Student: The target is an HTH AraC/XylS-type domain-containing protein from an unclassified Sphingobacterium, and the binder is a nanobody.

Target: MEIAYNSVKLSAHGVLSRYLTMLLQILGRQIVVDHVAAKQEEDDDKIRSFESLVDSHYAQQRYPSFYAEQLNISINYLNRICRKNRSTSCGTIIRGRILLESERLLYHTFKTVKEIAFELGFENVPYFSTFFKANKGMSPEEFRKNC

Starting nanobody: QVQLVESGGGLVQPGGSLRLSCAASGSYTLSDLMGWYRQAPGKQRELVAHIFSGGITGYADSVKGRFTISRDNAKNTVYLQMNSLKPEDTAVYYCNELDPERIGGRPQWIPNDDSWGQGTQVTVSS

Modelled complex:
């Protein structure tokens, strides 16, 4: 993985955005106020839609790109609204939902680690165990013993 | 916007050590997956180390055994301990959050382009 993002392309979009903001100020304060309020409401709707999509799809869709596509926004924009409204990245929210359900099943049921792994959409126990350990610092079996 | 602030760089002799720090500004929480990148003059930015919230780490071959990434979740900070520094390690070092993605069927680590800080310069001179 050696390809860096093209910052020149992003800088050009930033300049265009500034010009648009400036023109809105020239057109009048009321027009700008109405657009800012509508944009904030749109962003609030997007974050709630994102969380609803995560709740519905977390067992089958782990990558931010799926959710960004469903919301018709970029991954960068999805991360921006997650950071603004939830103080964390969209990827962390997605993985957090899977992890929360993992913990719930380990603590509240007699399901085997294998049954839990497949219920949550993991191809096999090693993949689930690696995911769980990467996020909790211990294996699913260790977690259950410490309950 | 989230802003990541890197610090701890400097001028060091070959074989020396430095510890870099990376903090998220304000009340924002670091992502569960963080990494350190570096960019040498005239080269592309490259990932050198990553760390999950649970402490699992990974390293580029060029730094394995010499660099150690760590994090303190309570302090909302990621560190890069760099030992046995070489002139080839001279670069601006950046931290960022990242996610795995599948692009063209291949897994890749994708940093957040909105989170790049100014970086911290590390210079290893003989």
């Amino acid at each position: 993985m050696e390809i860096a993002y093209n910052s020149v392309k992003l800088s050009a979009h930033g300049v265009l955005s500034r010009y648009l903001t400036m023109l809105l100020q020239i057109l009048g304060r009321q027009i700008v106020v109405d657009h800012v309020a509508a944009k904030q409401e749109e962003d609030d709707d997007k974050i709630r839609s994102f969380e609803s999509l995560v709740d519905s799809h977390y067992a089958q869709q782990r990558y931010p790109s799926f959710y960004a596509e469903q919301l018709n926004i970029s991954i960068n924009y999805l991360n921006r609204i997650c950071r603004k409204n939830r103080s964390t990245s969209c990827g962390t929210i997605i993985r957090g939902r899977i992890l929360l359900e993992s913990e719930r099943l380990l603590y509240h049921t007699f399901k085997t680690v294998k049954e839990i792994a497949f219920e949550l959409g993991f191809e096999n126990v090693p993949y689930f165990s690696t995911f769980f350990k990467a996020n909790k610092g211990m294996s699913p079996e260790e977690f259950r013993k410490n309950c | 916007q989230v802003q990541l602030v890197e610090s701890g760089g400097g001028l060091v002799q070959p074989g020396g050590s430095l510890r870099l720090s990376c903090a998220a500004s304000g009340s924002y929480t670091l992502s569960d997956l963080m990494g350190w990148y570096r960019q040498a003059p005239g080269k592309q930015r490259e990932l050198v180390a990553h760390i999950f919230s649970g402490g699992i780490t990974g390293y580029a071959d060029s730094v394995k055994g010499r660099f150690t990434i760590s994090r303190d979740n309570a302090k909302n900070t990621v560190y890069l301990q760099m030992n046995s520094l070489k002139p080839e390690d001279t670069a601006v070092y950046y931290c960022n959050e990242l996610d795995p993605e599948r692009i063209g069927g291949r897994p890749q680590w994708i940093p957040n382009d909105d989170s790049w800080g100014q970086g911290t310069q590390v210079t290893v001179s003989s």

How does the starting design sit?

Tutor: All structures here are predictions, and every outcome is inferred from them rather than measured. Numbering is sequential, with no antibody scheme.

In CDR1, Tyr28 and Thr29 meet target Arg83, while Asp32 hydrogen-bonds to target Thr92 and forms a salt bridge with Arg95. CDR2 gathers around target Ala134. CDR3 covers target Tyr63 to Ser65, and its Glu97, Asp99 and Asp114 pair with target Arg83, Arg95 and Arg80, respectively.

Student: In CDR2, Phe52 rests on target Ala134. What does F52W do?

Tutor: It outperforms the start in silico and is carried forward. Trp52 keeps that contact and reaches target Arg95, probably because its larger ring spans more surface.

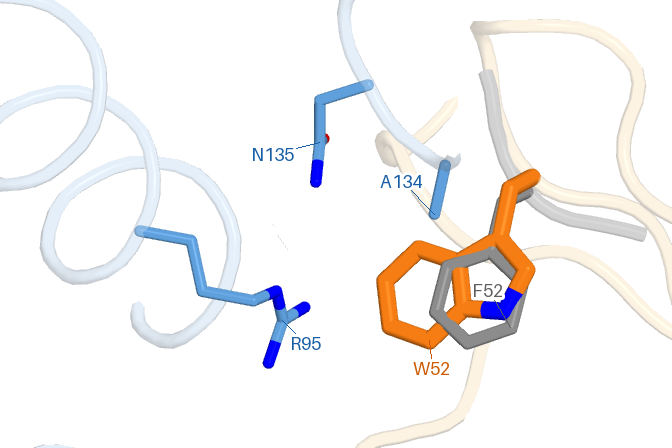
F52W beside target Arg95, Ala134 and Asn135, with the old side chain gray, the new one orange and target residues blue. In every panel, a dashed line is a polar contact in that particular model; only those that persist from model to model count as bonds in the text.

Student: Binder Tyr28 lies against target Arg83 and now hydrogen-bonds to it. What about Y28I?

Tutor: That variant underperforms the best design so far in silico. Ile28 still touches the arginine, but without the hydrogen bond, and a branched side chain may cover it less well than a flat ring.

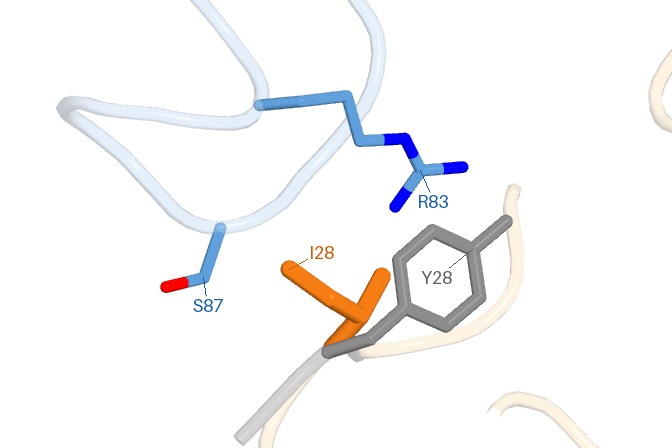
Y28I beside target Arg83 and Ser87.

Student: In CDR2, Ser53 grazes target Ala134 and Asn135, and Gly55 grazes Ala134. How does S53F/G55F fare?

Tutor: It underperforms by a wide margin in silico, with no reliable placement on the target. Two rings may crowd this turn, though their effects cannot be separated.

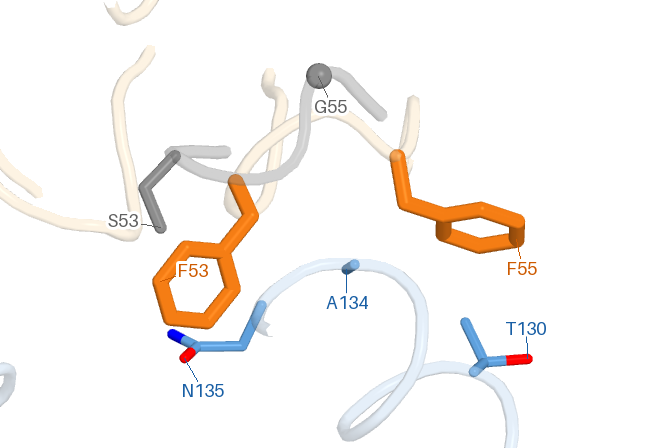
S53F/G55F near target Thr130, Ala134 and Asn135.

Student: Back at binder Tyr28, with its ring and hydrogen bond on target Arg83, what about Y28P?

Tutor: In silico, it underperforms. Pro28 touches target Ser87 instead, and binder Thr29 loses its backbone hydrogen bond to that serine. Proline's rigidity may distort CDR1.

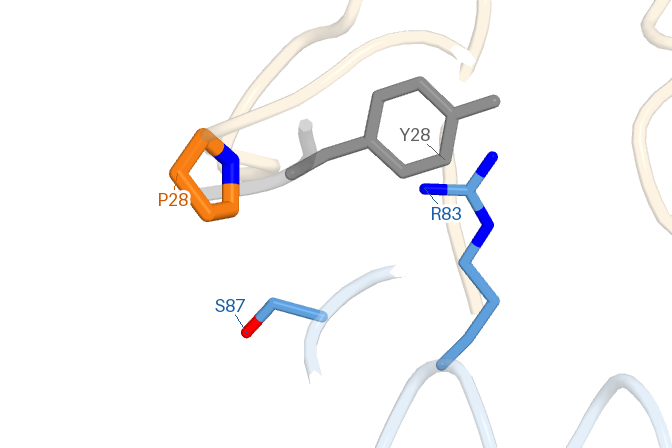
Y28P beside target Arg83 and Ser87.

Student: W52Q/S53L replaces the ring on target Arg95 and Ala134, and the serine skimming Ala134 and Asn135. What happens?

Tutor: The pair underperforms heavily in silico. Gln52 keeps only target Ala134, Leu53 adds no firm contact, and binder Ile56 leaves target Lys133. Losing the ring is a plausible cause, but neither substitution is isolated.

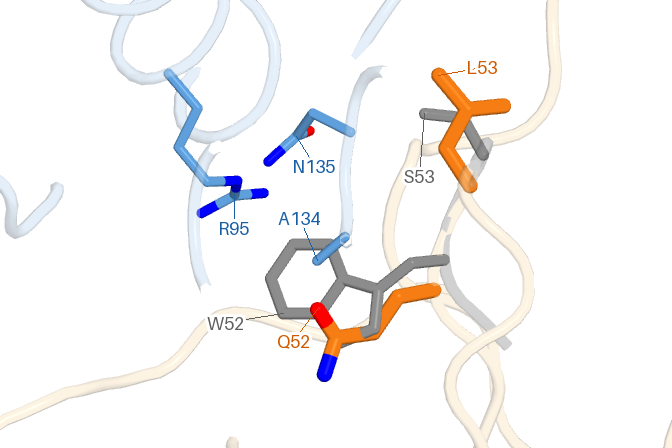
W52Q/S53L beside target Arg95, Ala134 and Asn135.

Student: Binder Asp32 holds target Thr92 and Arg95, and binder Gly54 shares a backbone hydrogen bond with target Ala134. And D32I/G54W?

Tutor: It greatly underperforms in silico, and its binding position is uncertain. Isoleucine cannot form the salt bridge, and tryptophan may not fit the turn; either could be responsible.

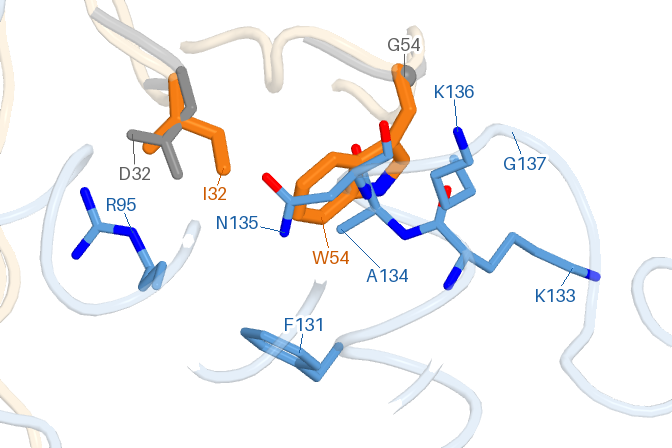
D32I/G54W laid onto the earlier design's pose, near target Arg95, Phe131 and Lys133 to Gly137.

Student: What of W52L/R102L? Binder Trp52 covers target Arg95 and Ala134, while CDR3's Arg102 leans on target Tyr63.

Tutor: This variant underperforms severely in silico. No dependable complex emerges, so I can only suspect that the leucines fail to replace the reach of one or both residues. F52W alone remains the best design so far.

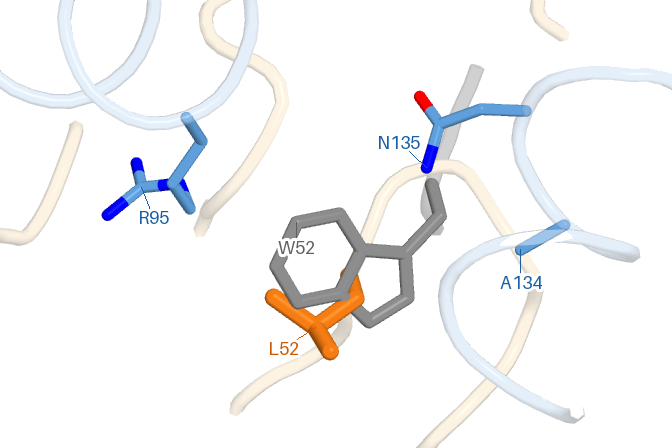
W52L beside target Arg95, Ala134 and Asn135.

Student: Binder Ile56 contacts target Lys133 and Ala134, and binder Pro100 brushes target Tyr63, Pro64 and Arg95. How does I56G/P100L do?

Tutor: It outperforms in silico, and both substitutions are carried forward. Gly56 hardly reaches target Ala134, while Leu100 settles against target Tyr63. Binder Trp52 gains target Phe131, although binder Glu101 loses some contact with target Ser65. Glycine may let CDR2 seat differently, but this pair cannot assign credit.

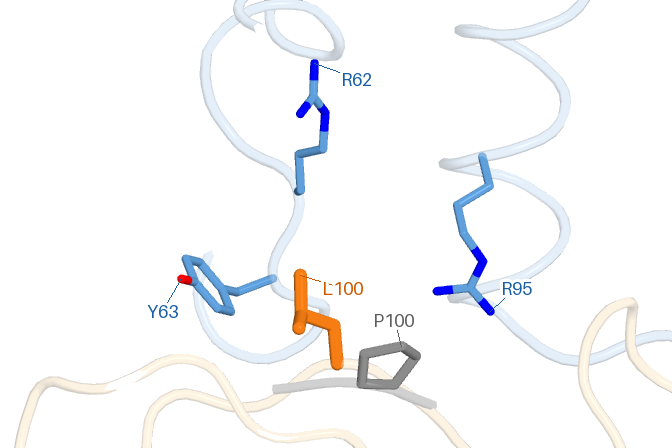
P100L beside target Arg62, Tyr63 and Arg95.

Student: Binder Arg102 still lies on target Tyr63. What does R102M give?

Tutor: A variant that underperforms in silico. Met102 keeps the tyrosine contact, but binder Trp52 loses target Phe131 and binder Asp114 loses a hydrogen bond to target Asn76. The local contacts do not explain those shifts.

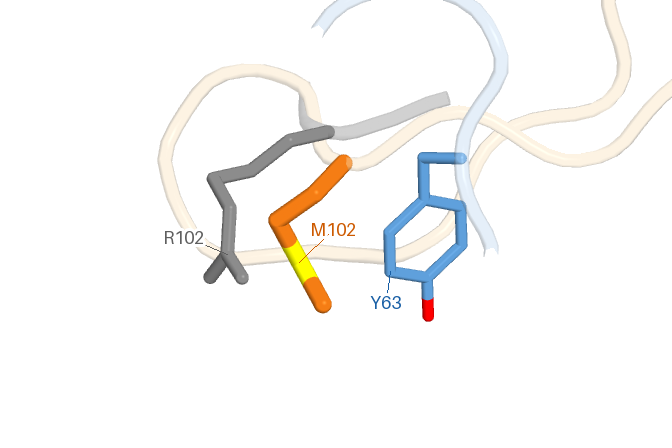
R102M beside target Tyr63.

Student: Binder Tyr28 sits on target Arg83, and binder Leu100 on target Tyr63. What about Y28F/L100P?

Tutor: It outperforms in silico and becomes the best design so far. Phe28 stays on target Arg83, suggesting that the hydroxyl is dispensable. Pro100 makes only glancing contacts, but binder Glu101 regains its hold on target Ser65, and binder Gly54 gains a backbone hydrogen bond to target Asn135. Some other contacts disappear, and either substitution could account for the gain.

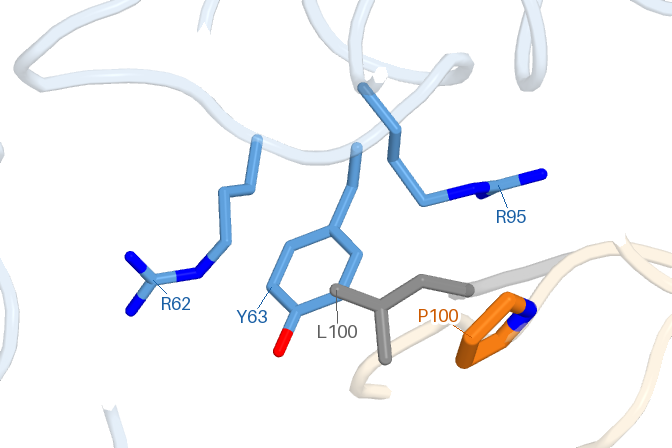
L100P beside target Arg62, Tyr63 and Arg95.

Student: In this design, CDR3's Pro107 has no consistent target contact. Does P107E matter?

Tutor: Yes, it outperforms in silico and is kept. Glu107 lies against target Tyr63 and hydrogen-bonds to both Tyr63 and Tyr127. A carboxylate readily accepts hydrogen bonds from tyrosine hydroxyls, so it probably gives CDR3 another anchor.

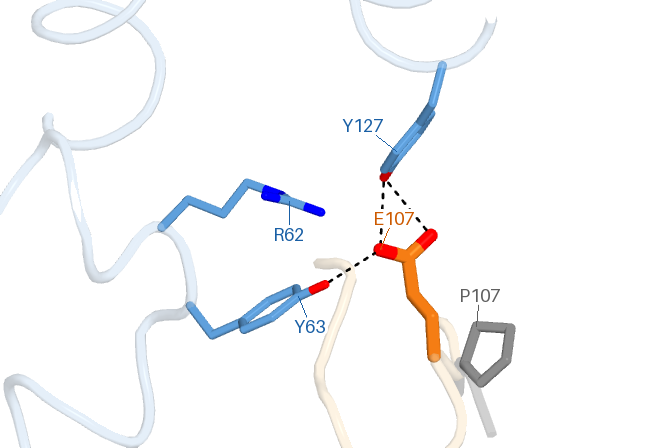
P107E beside target Arg62, Tyr63 and Tyr127.

Student: Binder Gly54 bonds to the backbone of target Ala134, and binder Pro100 now rests on target Tyr63. How about G54K/P100W?

Tutor: In silico it underperforms by a long way. Both new side chains touch more of the target, yet binder Gly55 and Gly56 lose backbone hydrogen bonds to target Ala134, and binder Ser53 loses its bond to target Asn135. Binder Glu107 also ends up near the like-charged target Glu123. The added contact apparently cannot make up for this.

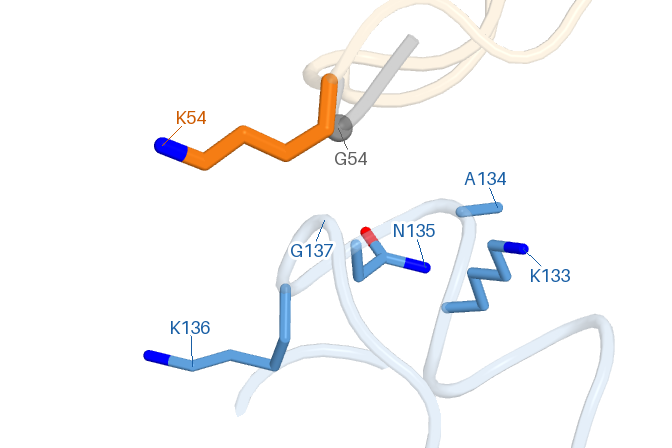
G54K beside target Lys133 to Gly137.

Student: And G54L alone, at that same glycine bonded to target Ala134?

Tutor: It also underperforms sharply in silico. Leu54 meets target Asn135 and Lys136 but gives up the backbone bond, and binder Ser53 and Gly55 lose their hydrogen bonds too. The turn seems to need glycine's small size or backbone freedom, which fits the tryptophan and lysine variants as well.

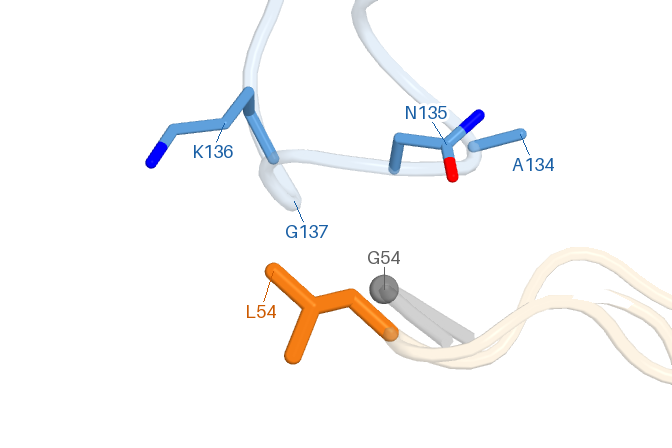
G54L beside target Ala134 to Gly137.

Student: Binder Trp52 now spans target Arg95, Phe131, Ala134 and Asn135. What follows from W52F?

Tutor: The reversal underperforms in silico. Phe52 reaches only target Ala134, and binder Ser53 loses its bond to target Asn135. As with glutamine and leucine, a smaller side chain seems unable to cover this patch.

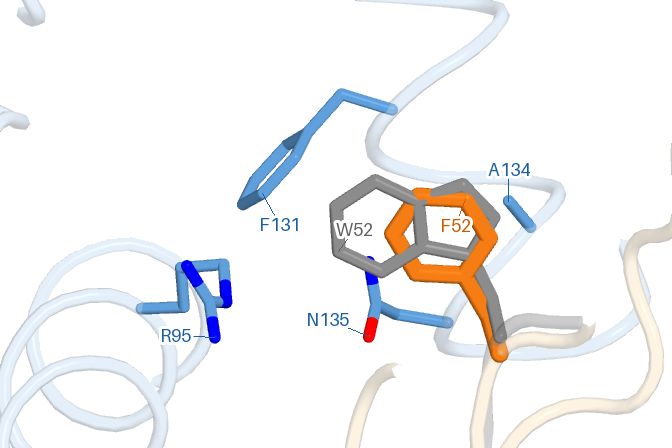
W52F beside target Arg95, Phe131, Ala134 and Asn135.

Student: With binder Pro100 against target Tyr63, what does P100L do by itself?

Tutor: It underperforms the best design so far in silico. Leu100 touches target Arg62 as well as Tyr63, and other contacts appear, so the contacts offer no clear explanation. Proline may help shape CDR3. This hints that I56G drove the earlier paired gain, though the surrounding sequence differed.

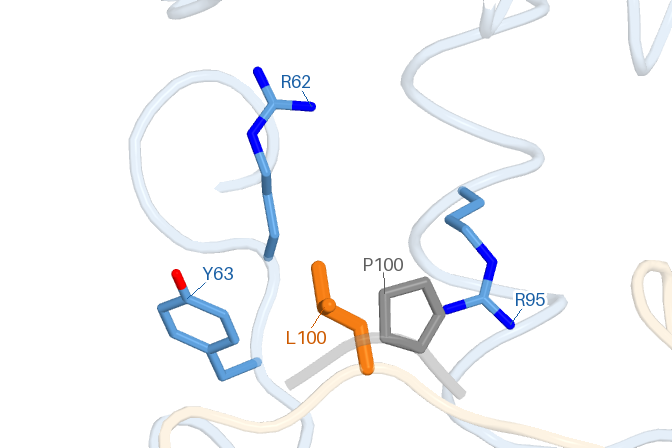
P100L, with the old binder laid onto the new pose, beside target Arg62, Tyr63 and Arg95.

Student: Which design comes out best overall?

Tutor: The one carrying Y28F/F52W/I56G/P107E. It far outperforms the start in silico, and its interface is predicted with confidence.

Its sequence: QVQLVESGGGLVQPGGSLRLSCAASGSFTLSDLMGWYRQAPGKQRELVAHIWSGGGTGYADSVKGRFTISRDNAKNTVYLQMNSLKPEDTAVYYCNELDPERIGGREQWIPNDDSWGQGTQVTVSS

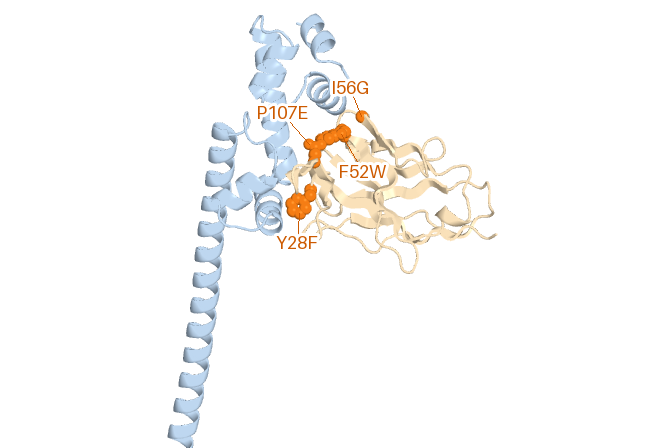
The final complex, with the target pale blue, the binder pale orange and side chains that differ from the start as orange spheres.

Student: So what does this target want from a binder?

Tutor: The predictions favor acidic residues facing its arginines: binder Asp32 and Asp99 at target Arg95, Glu97 at target Arg83, and Asp114 at target Arg80, though none of these is tested alone. They also favor an aromatic ring at binder position 28 against target Arg83.

In CDR2, they favor tryptophan at 52 across target Arg95, Phe131, Ala134 and Asn135, followed by Ser53 bonding to that asparagine and three glycines whose backbones bond to target Ala134. In CDR3, they favor Pro100 and Arg102 on target Tyr63, with the arginine also pairing with target Glu123, and Glu107 bridging target Tyr63 and Tyr127.

They disfavor bulk in the CDR2 turn, especially at binder position 54, a smaller residue at 52, isoleucine or proline at 28, and hydrophobic replacements at 100 or 102. Touching more of this target does not by itself improve predicted binding, particularly when it costs the turn its hydrogen bonds.